Notes on an antibody Fv against Aquimarina DinB

The target was the putative damage-inducible protein DinB from Aquimarina; the sequence used may be only one domain of it.

Target sequence: MNIKDSIKKYDEVFEGEPWFGISMLKSLEHIPILFWDKKPNKVSHSISELVYHLIDWRGFVIEKLKGNKAFDIELNSEKDWRKDVSIQNEKEKKKILEELIETQNIICELLLAKPNSWLNEQVAGRQYRNEYMISGVIQHDIYHLGQINMVYSQLK

The site was formed by two helical stretches and a nearby loop. Lys4, Ile7 and Lys8 lay on the first helix, Asn105, Glu109 and Leu112 on the second, and Glu15, Gly16 and Glu17 in the loop. It therefore offered positive charge on one side, negative charge on the other, and a greasy patch at Leu112. Every structure and every binding outcome given here came from a computer model; nothing was measured.

The binder was an antibody Fv, numbered sequentially along each chain.

Starting design, heavy chain then light chain: VH: QVQLVQSGAEVRKPGASVTVSCKTSGYKFNTGNIVWVRQAPGQGLEWMGVINSGNGETYFAQKFKGRVTLTRDTSTSTVFMELSSLRSDDTAIYYCARGVNVGGGVPGPGILAFWGQGTLVTVSS VL: DIVMTQSPLSLPVTPGEAASISCRSSQSLLNEDDIDYLDWYLQKPGQSPQLLIYLEEIRFTGVPHRFSGSGSGTEFTLKISRVEAEDVGVYYCMQSLEGPTFGQGTKVEIK

Predicted starting complex, target first:
């Protein structure tokens, strides 16, 4: 998988027509705001929490694309899962979707600048290759898109 | 959101010079190229030159070498295009665009993902 | 300089029909990594150009899926599967391999 193919895959999952169904952005736009802060049970994440989580892990990828060796997100910390998130109206929903779109644009722009050989290099400050991280962020979107759609199905 | 805002329309006589500014926002100014493209009335797009906003290096279309100067002011995130020795056939809309870098090793300025609104320069005798 | 040649130069269309625009370069735009440095722009009436397709086939963010690019080397095609009224304007191909050069433009208009 080269840089061009990575960008194509990421775009298809994010706003295109992925093989498995509806893209991330189309799914989020479809879900009415009144469901975004609700949880189907006390141990589940809300859609709002999942969206912030996606943004923050996309932020991790952005910092590693920039070569930031020291940047990290500790699992199960507040950097991993923000506490007390709320998205209460259509204006706030539009704003957070614009933030998510901005992370897509930045990731694709930074990837576009990389030679294909960069995929075989180690991620700055990590013991795995950039190809693994890029495949991982695409997989992470798909994983949480499934959760977002399940949460919505349980609440509607 | 990336924005490029250009200075207003200019009128000049043949032999004069003109400077068009391009102020950028919504991205790290030092990470890309600013590309200048013009469009004469009823004509297609014609690139003029490129400035790397990070290091200030420039290169130009052969047609414009010697007449076009590109400079930058990093404190205001602004690029300036000066076209000298104006002729009536320099009448055109002048655009700035942000070139997004594409794969290391190619000499091109990248893809022109974001464009300014255009600046009409009229050269009349 | 790499010369970009478009055809047709004028393309009247009926809304809902498909449209196809060809672009030919004077030399291969394919680099050693098998990437074609060919981009497509649309300039709607009274507007600045906007990016549609880059690296031959990748849609820029927000571009409708009715737009697609294909081709390789020296021959490229932009297709619009179902033309809409908002698609009118002038379409340009551009090579981004070196100092950029544009095709002459293809004016798409409703007939």
């Amino acid at each position: 998988m080269n840089i061009k193919d990575s960008i194509k895959k990421y775009d298809e999952v994010f706003e295109g027509e992925p093989w498995f169904g509806i893209s991330m952005l189309k799914s989020l736009e479809h879900i009415p705001i009144l469901f975004w802060d609700k949880k189907p049970n006390k141990v589940s994440h809300s859609i709002s929490e999942l969206v912030y989580h996606l943004i923050d892990w996309r932020g991790f990828v952005i910092e590693k694309l920039k070569g930031n060796k020291a940047f990290d997100i500790e699992l199960n910390s507040e950097k991993d899962w923000r506490k007390d998130v709320s998205i209460q109206n259509e204006k706030e929903k539009k704003k957070i979707l614009e933030e998510l779109i901005e992370t897509q644009n930045i990731i694709c722009e930074l990837l576009l600048a990389k030679p294909n050989s960069w995929l075989n290099e180690q991620v700055a400050g990590r013991q795995y290759r950039n190809e693994y991280m890029i495949s991982g962020v695409i997989q992470h979107d798909i994983y949480h898109l499934g959760q977002i759609n399940m949460v919505y199905s349980q609440l509607k | 959101q990336v924005q490029l805002v250009q200075s207003g329309a200019e009128v000049r006589k043949p032999g004069a010079s003109v400077t068009v500014s391009c102020k950028t926002s919504g991205y790290k100014f030092n990470t890309g190229n600013i590309v200048w493209v013009r469009q004469a009335p009823g004509q297609g797009l014609e690139w003029m030159g490129v400035i790397n906003s990070g290091n200030g290096e420039t290169y130009f279309a052969q047609k414009f070498k010697g007449r076009v100067t590109l400079t930058r002011d990093t404190s205001t995130s602004t690029v300036f295009m000066e076209l000298s020795s104006l002729r009536s056939d320099d009448t055109a809309i002048y655009y700035c665009a942000r070139g997004v870098n594409v794969g290391g090793g190619v000499p091109g300025p990248g893809i022109l993902a974001f464009w300014g609104q255009g600046t009409l320069v009229t050269v009349s005798s | 300089d790499i010369v970009m040649t478009q055809s047709p130069l004028s393309l009247p269309v009926t809304p809902g029909e498909a449209a196809s625009i060809s672009c030919r370069s004077s030399q291969s735009l394919l680099n050693e990594d098998d990437i074609d440095y060919l981009d497509w722009y649309l300039q709607k009436p009274g507007q600045s150009p906007q990016l549609l397709i880059y690296l031959e086939e990748i849609r820029f963010t927000g571009v409708p899926h009715r737009f697609s690019g294909s081709g390789s080397g020296t021959e490229f095609t932009l297709k619009i599967s179902r033309v809409e009224a908002e698609d009118v304007g002038v379409y340009y191909c551009m090579q981004s391999l070196e100092g950029p050069t544009f095709g002459q433009g293809t004016k798409v208009e409703i007939k």

In the starting model, heavy-chain CDR-H3 covered the second helix: Arg98 formed a salt bridge with target Glu109, Val100 lay against the same residue, and Val102 and Ile111 rested on target Leu112. Light-chain CDR-L2 covered the first helix, where Glu56 and Glu57 paired with the target lysines and Ile58 sat among Lys4, Ile7 and Lys8. Each step below was compared with the best design so far.

1. The swap was light-chain isoleucine 58 to valine, in CDR-L2. The affinity conferred by valine 58 was predicted to trail that of the best design so far, so isoleucine stayed. Ile58 had packed against target Lys4, Ile7 and Lys8; with valine, the model gave no pose firm enough to read contacts from. Valine is slightly smaller but equally greasy, so side-chain chemistry alone was thin ground for explaining the loss.

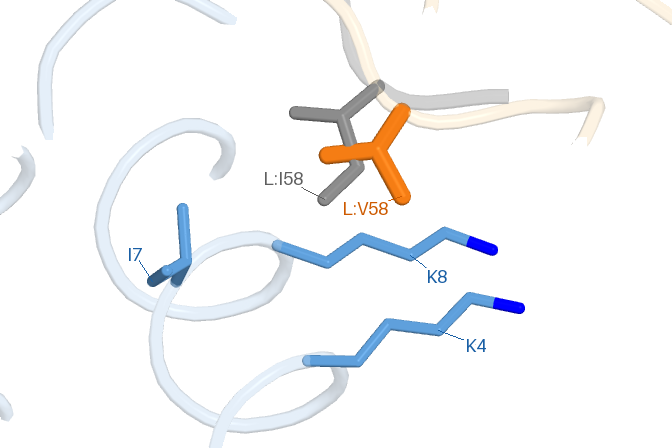
Light-chain isoleucine 58 to valine, with the old side chain in gray, the new one in orange and target residues Lys4, Ile7 and Lys8 in blue. Only one of the repeated predictions is pictured each time, with dashes for its possible hydrogen bonds; some don't hold up in repeat predictions, and the text doesn't count them.

2. The swap was light-chain phenylalanine 60 to asparagine, also in CDR-L2. Predicted engagement of the target by the asparagine 60 variant intensified, and the swap was carried forward. Neither side chain made a steady contact with the target, so the contacts did not explain the gain. One possibility is that a polar residue was simply more at ease than a large greasy one at a position the target did not cover.

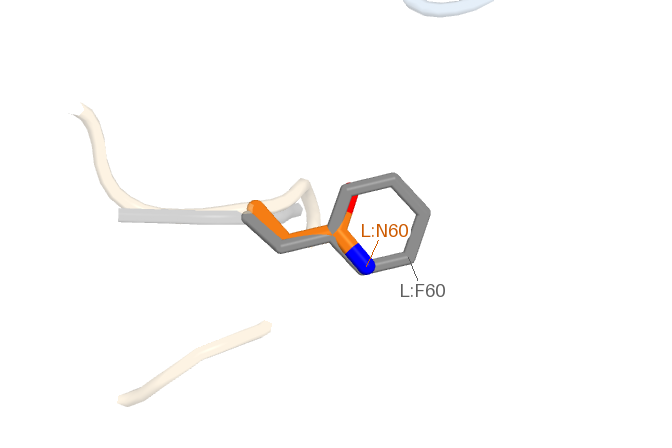
Light-chain phenylalanine 60 to asparagine, with no target residue close enough to be drawn.

3. The swap was heavy-chain glycine 104 to alanine, in CDR-H3. Scoring of alanine 104 suggested poorer predicted binding to the target, and glycine was kept. Neither residue held a steady contact of its own, but light-chain Ile58 lost its packing on target Lys8. Even a small added side chain may have disturbed how the loop settled, though this is only an inference.

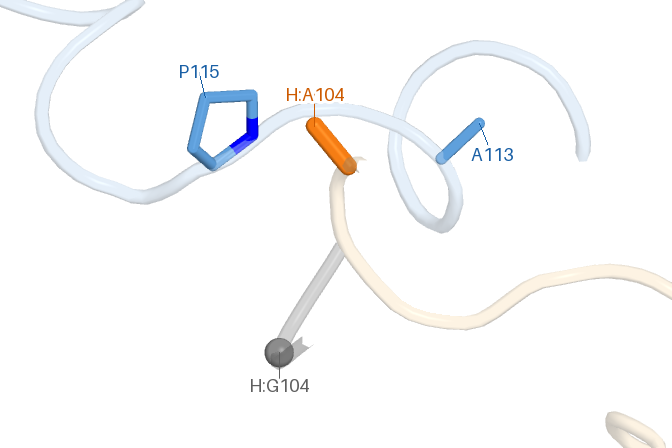
Heavy-chain glycine 104 to alanine, with the old binder laid onto the new pose and target residues Ala113 and Pro115 drawn.

4. The swap was light-chain leucine 55 to tyrosine, in CDR-L2. The predicted affinity of the tyrosine 55 variant trailed that of the best design so far by a wide margin, so leucine stayed. The backbone of Leu55 had hydrogen-bonded to target Lys4, and with tyrosine the model no longer settled on a trustworthy pose. Tyrosine is much bulkier than leucine and carries a polar hydroxyl, which probably suited this close-packed spot poorly.

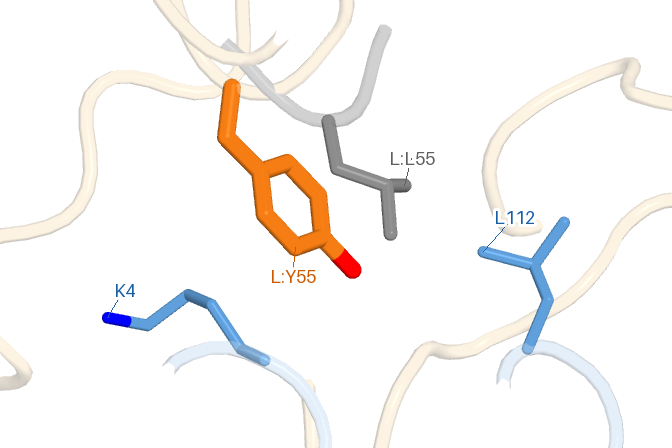
Light-chain leucine 55 to tyrosine, with target residues Lys4 and Leu112 drawn.

5. The swap was heavy-chain valine 100 to tyrosine, in CDR-H3. Predicted engagement of the target by the tyrosine 100 variant waned, and valine was retained. Val100 had packed on target Glu109; Tyr100 did so too and also reached Leu112, but Val102 of the same loop lost its own contact with Leu112. The larger ring may have displaced its neighbor from the greasy patch rather than adding to it.

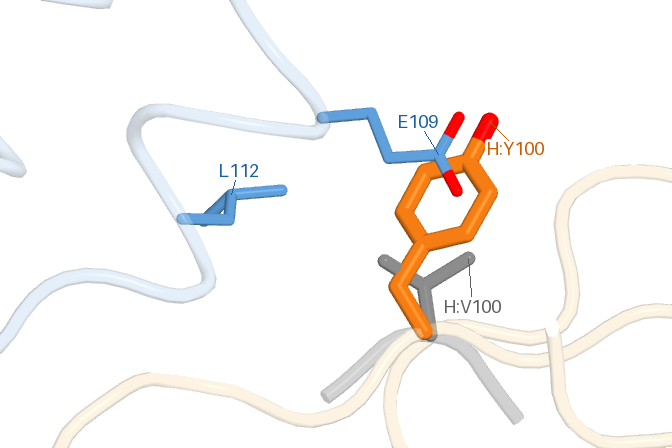
Heavy-chain valine 100 to tyrosine, with target residues Glu109 and Leu112 drawn.

6. Two swaps were made together: heavy-chain lysine 28 to threonine, in CDR-H1, and heavy-chain alanine 113 to phenylalanine, in CDR-H3. Scoring of the pair suggested better predicted binding to the target, and both were carried forward. Position 28 had no steady contact before or after. Ala113 had none either, whereas Phe113 packed on target Leu112, while Val102 gave up its contact there. A large greasy ring plausibly suits a leucine, but the two swaps were not tested apart, so the gain belongs to the pair.

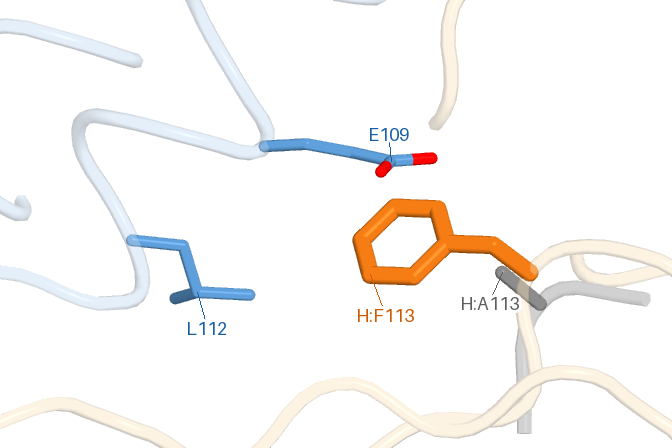
Heavy-chain alanine 113 to phenylalanine, with target residues Glu109 and Leu112 drawn.

7. The swap was heavy-chain phenylalanine 113 to tyrosine, in CDR-H3. The affinity conferred by tyrosine 113 was predicted to trail that of the best design so far, and phenylalanine stayed. Both rings packed on target Leu112, so the contact itself survived. The added hydroxyl is the only chemical difference, and a polar group was perhaps a poor fit beside a greasy leucine.

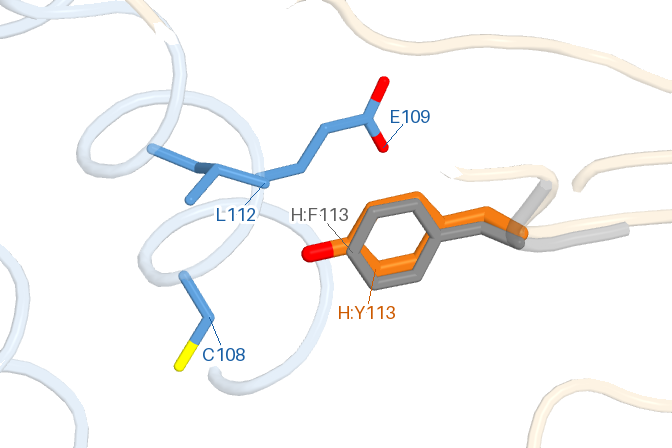
Heavy-chain phenylalanine 113 to tyrosine, with target residues Cys108, Glu109 and Leu112 drawn.

8. The swap was light-chain isoleucine 58 to arginine, in CDR-L2. Predicted engagement of the target by the arginine 58 variant fell away sharply, and isoleucine was kept. Ile58 had been nestled against target Lys4, Ile7 and Lys8; the arginine model offered no reliable placement. Bringing a positive charge up to two lysines would be expected to cause repulsion.

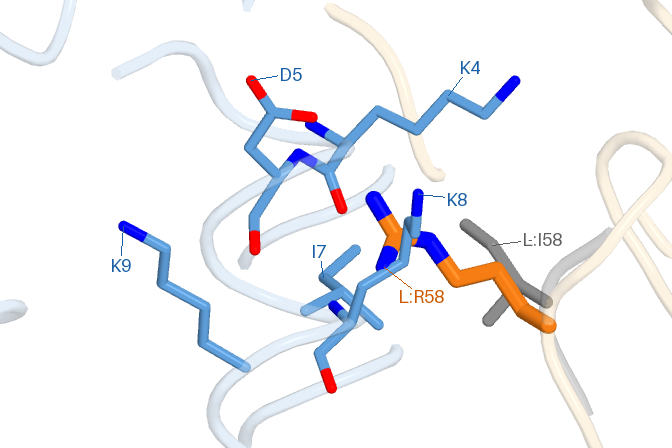
Light-chain isoleucine 58 to arginine, with the variant laid onto the earlier design's pose and target residues Lys4, Asp5, Ile7, Lys8 and Lys9 drawn.

9. The swap was light-chain glutamate 57 to tryptophan, in CDR-L2. Scoring of tryptophan 57 suggested far poorer predicted binding to the target, and glutamate stayed. Glu57 had formed salt bridges with target Lys4 and Lys8 and packed on both, whereas the tryptophan variant gave no dependable pose. Tryptophan is large and uncharged, so it could not replace that pairing of opposite charges.

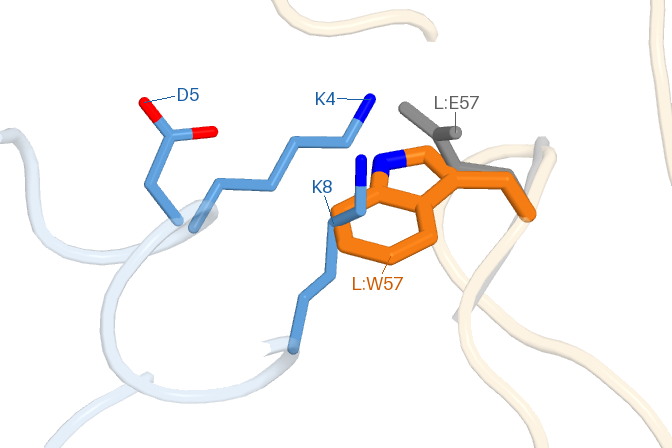
Light-chain glutamate 57 to tryptophan, with the variant laid onto the earlier design's pose and target residues Lys4, Asp5 and Lys8 drawn.

10. The swap was heavy-chain glycine 26 to aspartate, in CDR-H1. The predicted affinity of the aspartate 26 variant roughly equaled that of the best design so far, and the swap was not carried forward. Neither residue had a steady contact with the target, which fits the lack of any clear effect.

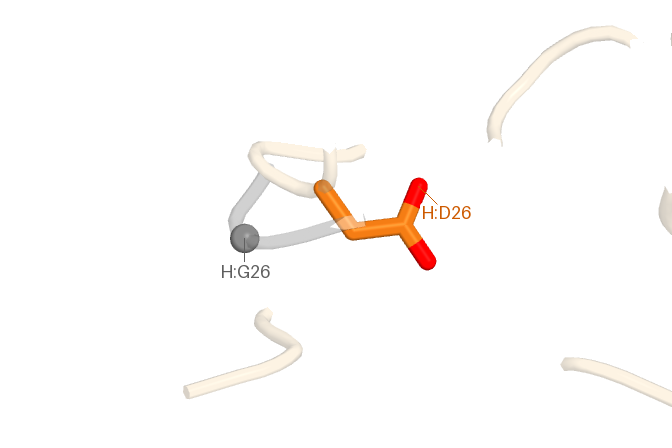
Heavy-chain glycine 26 to aspartate, with no target residue close enough to be drawn.

11. The swap was heavy-chain arginine 98 to tyrosine, in CDR-H3. Predicted engagement of the target by the tyrosine 98 variant persisted about unchanged, and arginine was kept. Arg98 had made a salt bridge with target Glu109; Tyr98 only grazed that residue, and Val100 lost its packing there as well. Those losses would suggest a weaker design, so the contacts did not account for the result. The salt bridge may have been worth little overall.

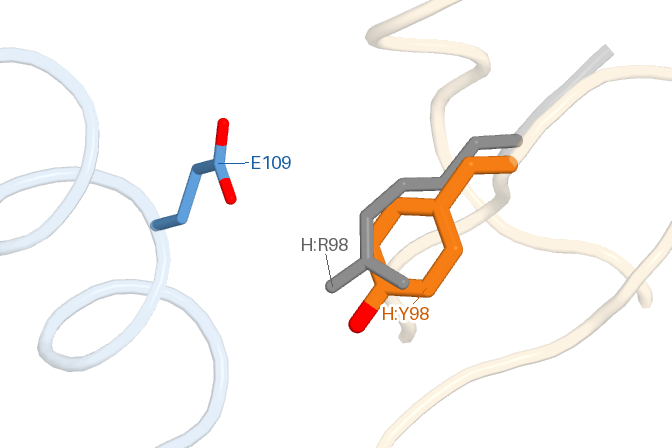
Heavy-chain arginine 98 to tyrosine, with target residue Glu109 drawn.

12. The swap was light-chain isoleucine 58 to valine, repeated from step 1 on a design that now carried light-chain Asn60 and heavy-chain Thr28 and Phe113. Scoring of valine 58 suggested better predicted binding to the target this time, and the swap was carried forward. Ile58 had touched target Lys4, Ile7 and Lys8; Val58 kept the two lysines and dropped Ile7. The contacts did not explain the gain. The reversal suggests that the choice between these two similar side chains depended on the surrounding design, though no step showed which earlier change mattered.

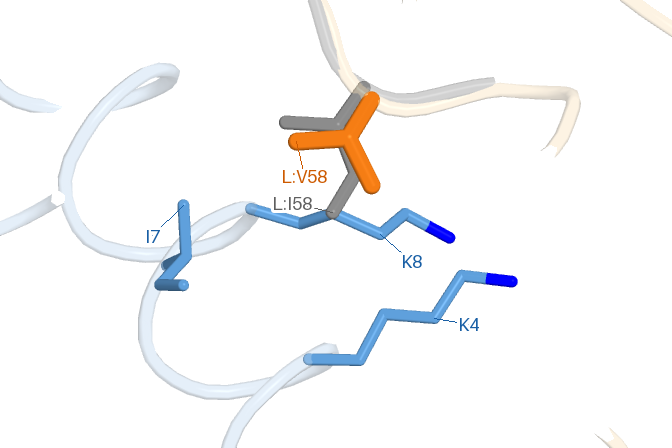
Light-chain isoleucine 58 to valine in the later design, with target residues Lys4, Ile7 and Lys8 drawn.

13. Two swaps were made together: heavy-chain glycine 104 to phenylalanine, in CDR-H3, and light-chain threonine 61 to serine, in CDR-L2. The affinity conferred by the pair was predicted to trail far behind that of the best design so far, and neither was kept. Gly104 had just brushed target Pro115, while Phe104 packed on Ile3, Lys4 and Leu112. Ser61 kept the hydrogen bond to Asn105 but lost Thr61's packing on Gln104 and Asn105, and the backbone of heavy-chain Gln1 lost a hydrogen bond to Glu102. The new ring's contacts evidently did not make up for whatever was lost, and the blame cannot be divided between the swaps.

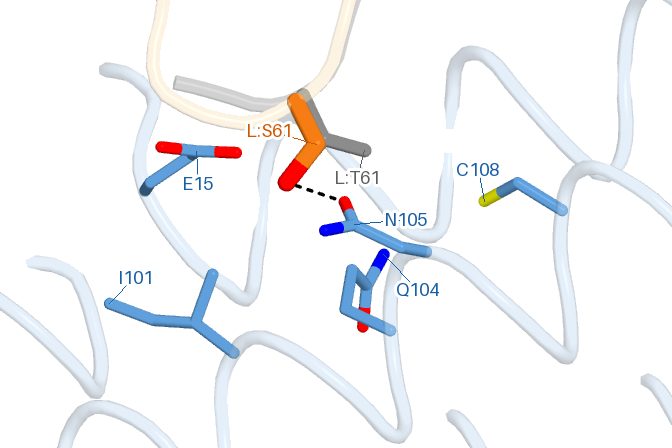
Light-chain threonine 61 to serine, with target residues Glu15, Ile101, Gln104, Asn105 and Cys108 drawn.

14. The swap was light-chain isoleucine 35 to asparagine, in CDR-L1. Predicted engagement of the target by the asparagine 35 variant intensified, and the swap was carried forward. Ile35 had made no steady contact; Asn35 hydrogen-bonded to target Lys4. Nearby, Leu55 exchanged its backbone hydrogen bond to Lys4 for packing on it, Glu57 stopped packing on Lys4, and heavy-chain Val102 regained Leu112, while the Gln1 backbone bond to Glu102 was lost. A polar side chain is a natural partner for a lysine, which probably helped.

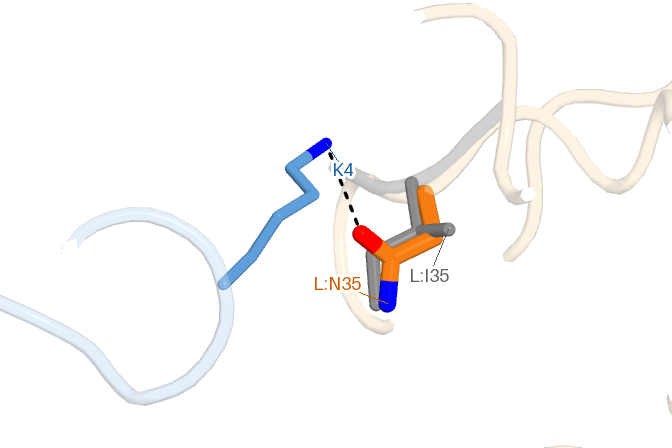
Light-chain isoleucine 35 to asparagine, with target residue Lys4 drawn.

15. The swap was light-chain glutamate 57 to serine, in CDR-L2. Scoring of serine 57 suggested about unchanged predicted binding to the target, and glutamate stayed. Glu57's salt bridges with target Lys4 and Lys8 gave way to a single hydrogen bond from Ser57 to Lys8. Asn35 lost its bond to Lys4, but neighboring Glu56 formed a salt bridge with that lysine, which may have made up for part of the lost charge pairing.

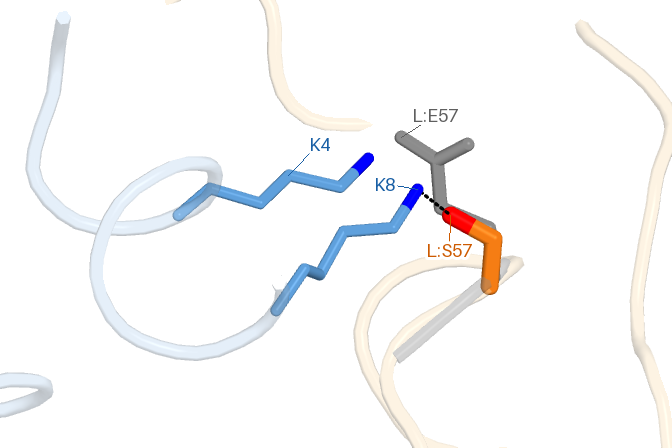
Light-chain glutamate 57 to serine, with target residues Lys4 and Lys8 drawn.

16. The swap was heavy-chain glycine 103 to asparagine, in CDR-H3. The predicted affinity of the asparagine 103 variant trailed that of the best design so far by a large margin, and glycine was kept. The backbone-to-backbone hydrogen bond with target Leu112 survived, and Asn103 even packed on Pro115, so the listed contacts did not explain the drop. A side chain of any size may have been unwelcome where the loop ran so close to the target.

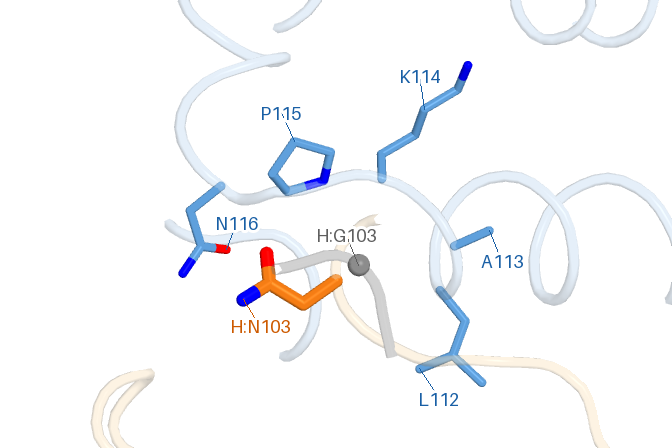
Heavy-chain glycine 103 to asparagine, with target residues Leu112, Ala113, Lys114, Pro115 and Asn116 drawn.

The overall best was the design from step 14, predicted to bind far better than the starting one. It carried heavy-chain Thr28 and Phe113 and light-chain Asn35, Val58 and Asn60.

Final design, heavy chain then light chain: VH: QVQLVQSGAEVRKPGASVTVSCKTSGYTFNTGNIVWVRQAPGQGLEWMGVINSGNGETYFAQKFKGRVTLTRDTSTSTVFMELSSLRSDDTAIYYCARGVNVGGGVPGPGILFFWGQGTLVTVSS VL: DIVMTQSPLSLPVTPGEAASISCRSSQSLLNEDDNDYLDWYLQKPGQSPQLLIYLEEVRNTGVPHRFSGSGSGTEFTLKISRVEAEDVGVYYCMQSLEGPTFGQGTKVEIK

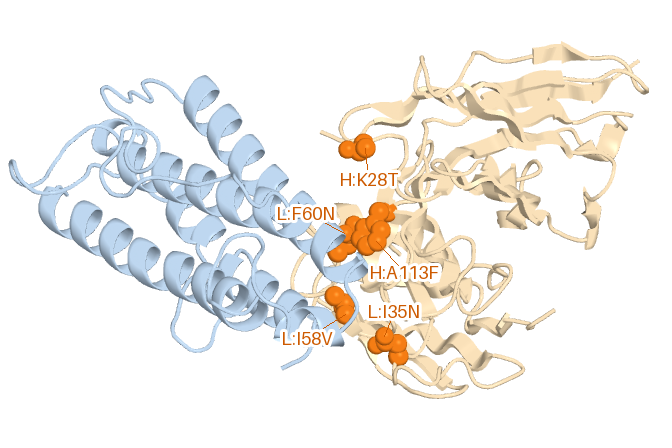
The whole final complex, with the target in pale blue, the binder in pale orange, and the side chains that differ from the start shown as orange spheres.

What this target wants from a binder, as far as the predictions go, is a light chain that answers its lysines and a heavy-chain loop that covers Leu112. Facing Lys4 and Lys8, they favored a glutamate or a small polar residue at light-chain 57, not a bulky tryptophan, and asparagine at light-chain 35. Light-chain 58 called for a compact greasy residue and not a positive charge; valine or isoleucine could come out ahead depending on the rest of the design. Leucine was much preferred to tyrosine at light-chain 55.

On the heavy chain, phenylalanine was favored over tyrosine at 113 against Leu112, although its advantage over alanine was seen only alongside the change at 28. Valine was favored over tyrosine at 100. Glycine looked best left alone at 103, and probably at 104, where alanine also fared worse and phenylalanine was tried only with a second change. Arginine 98 seemed replaceable despite its salt bridge. The broader caution is that added contacts did not reliably bring better predicted binding, and some gains, such as asparagine at light-chain 60, came from positions that did not touch the target at all.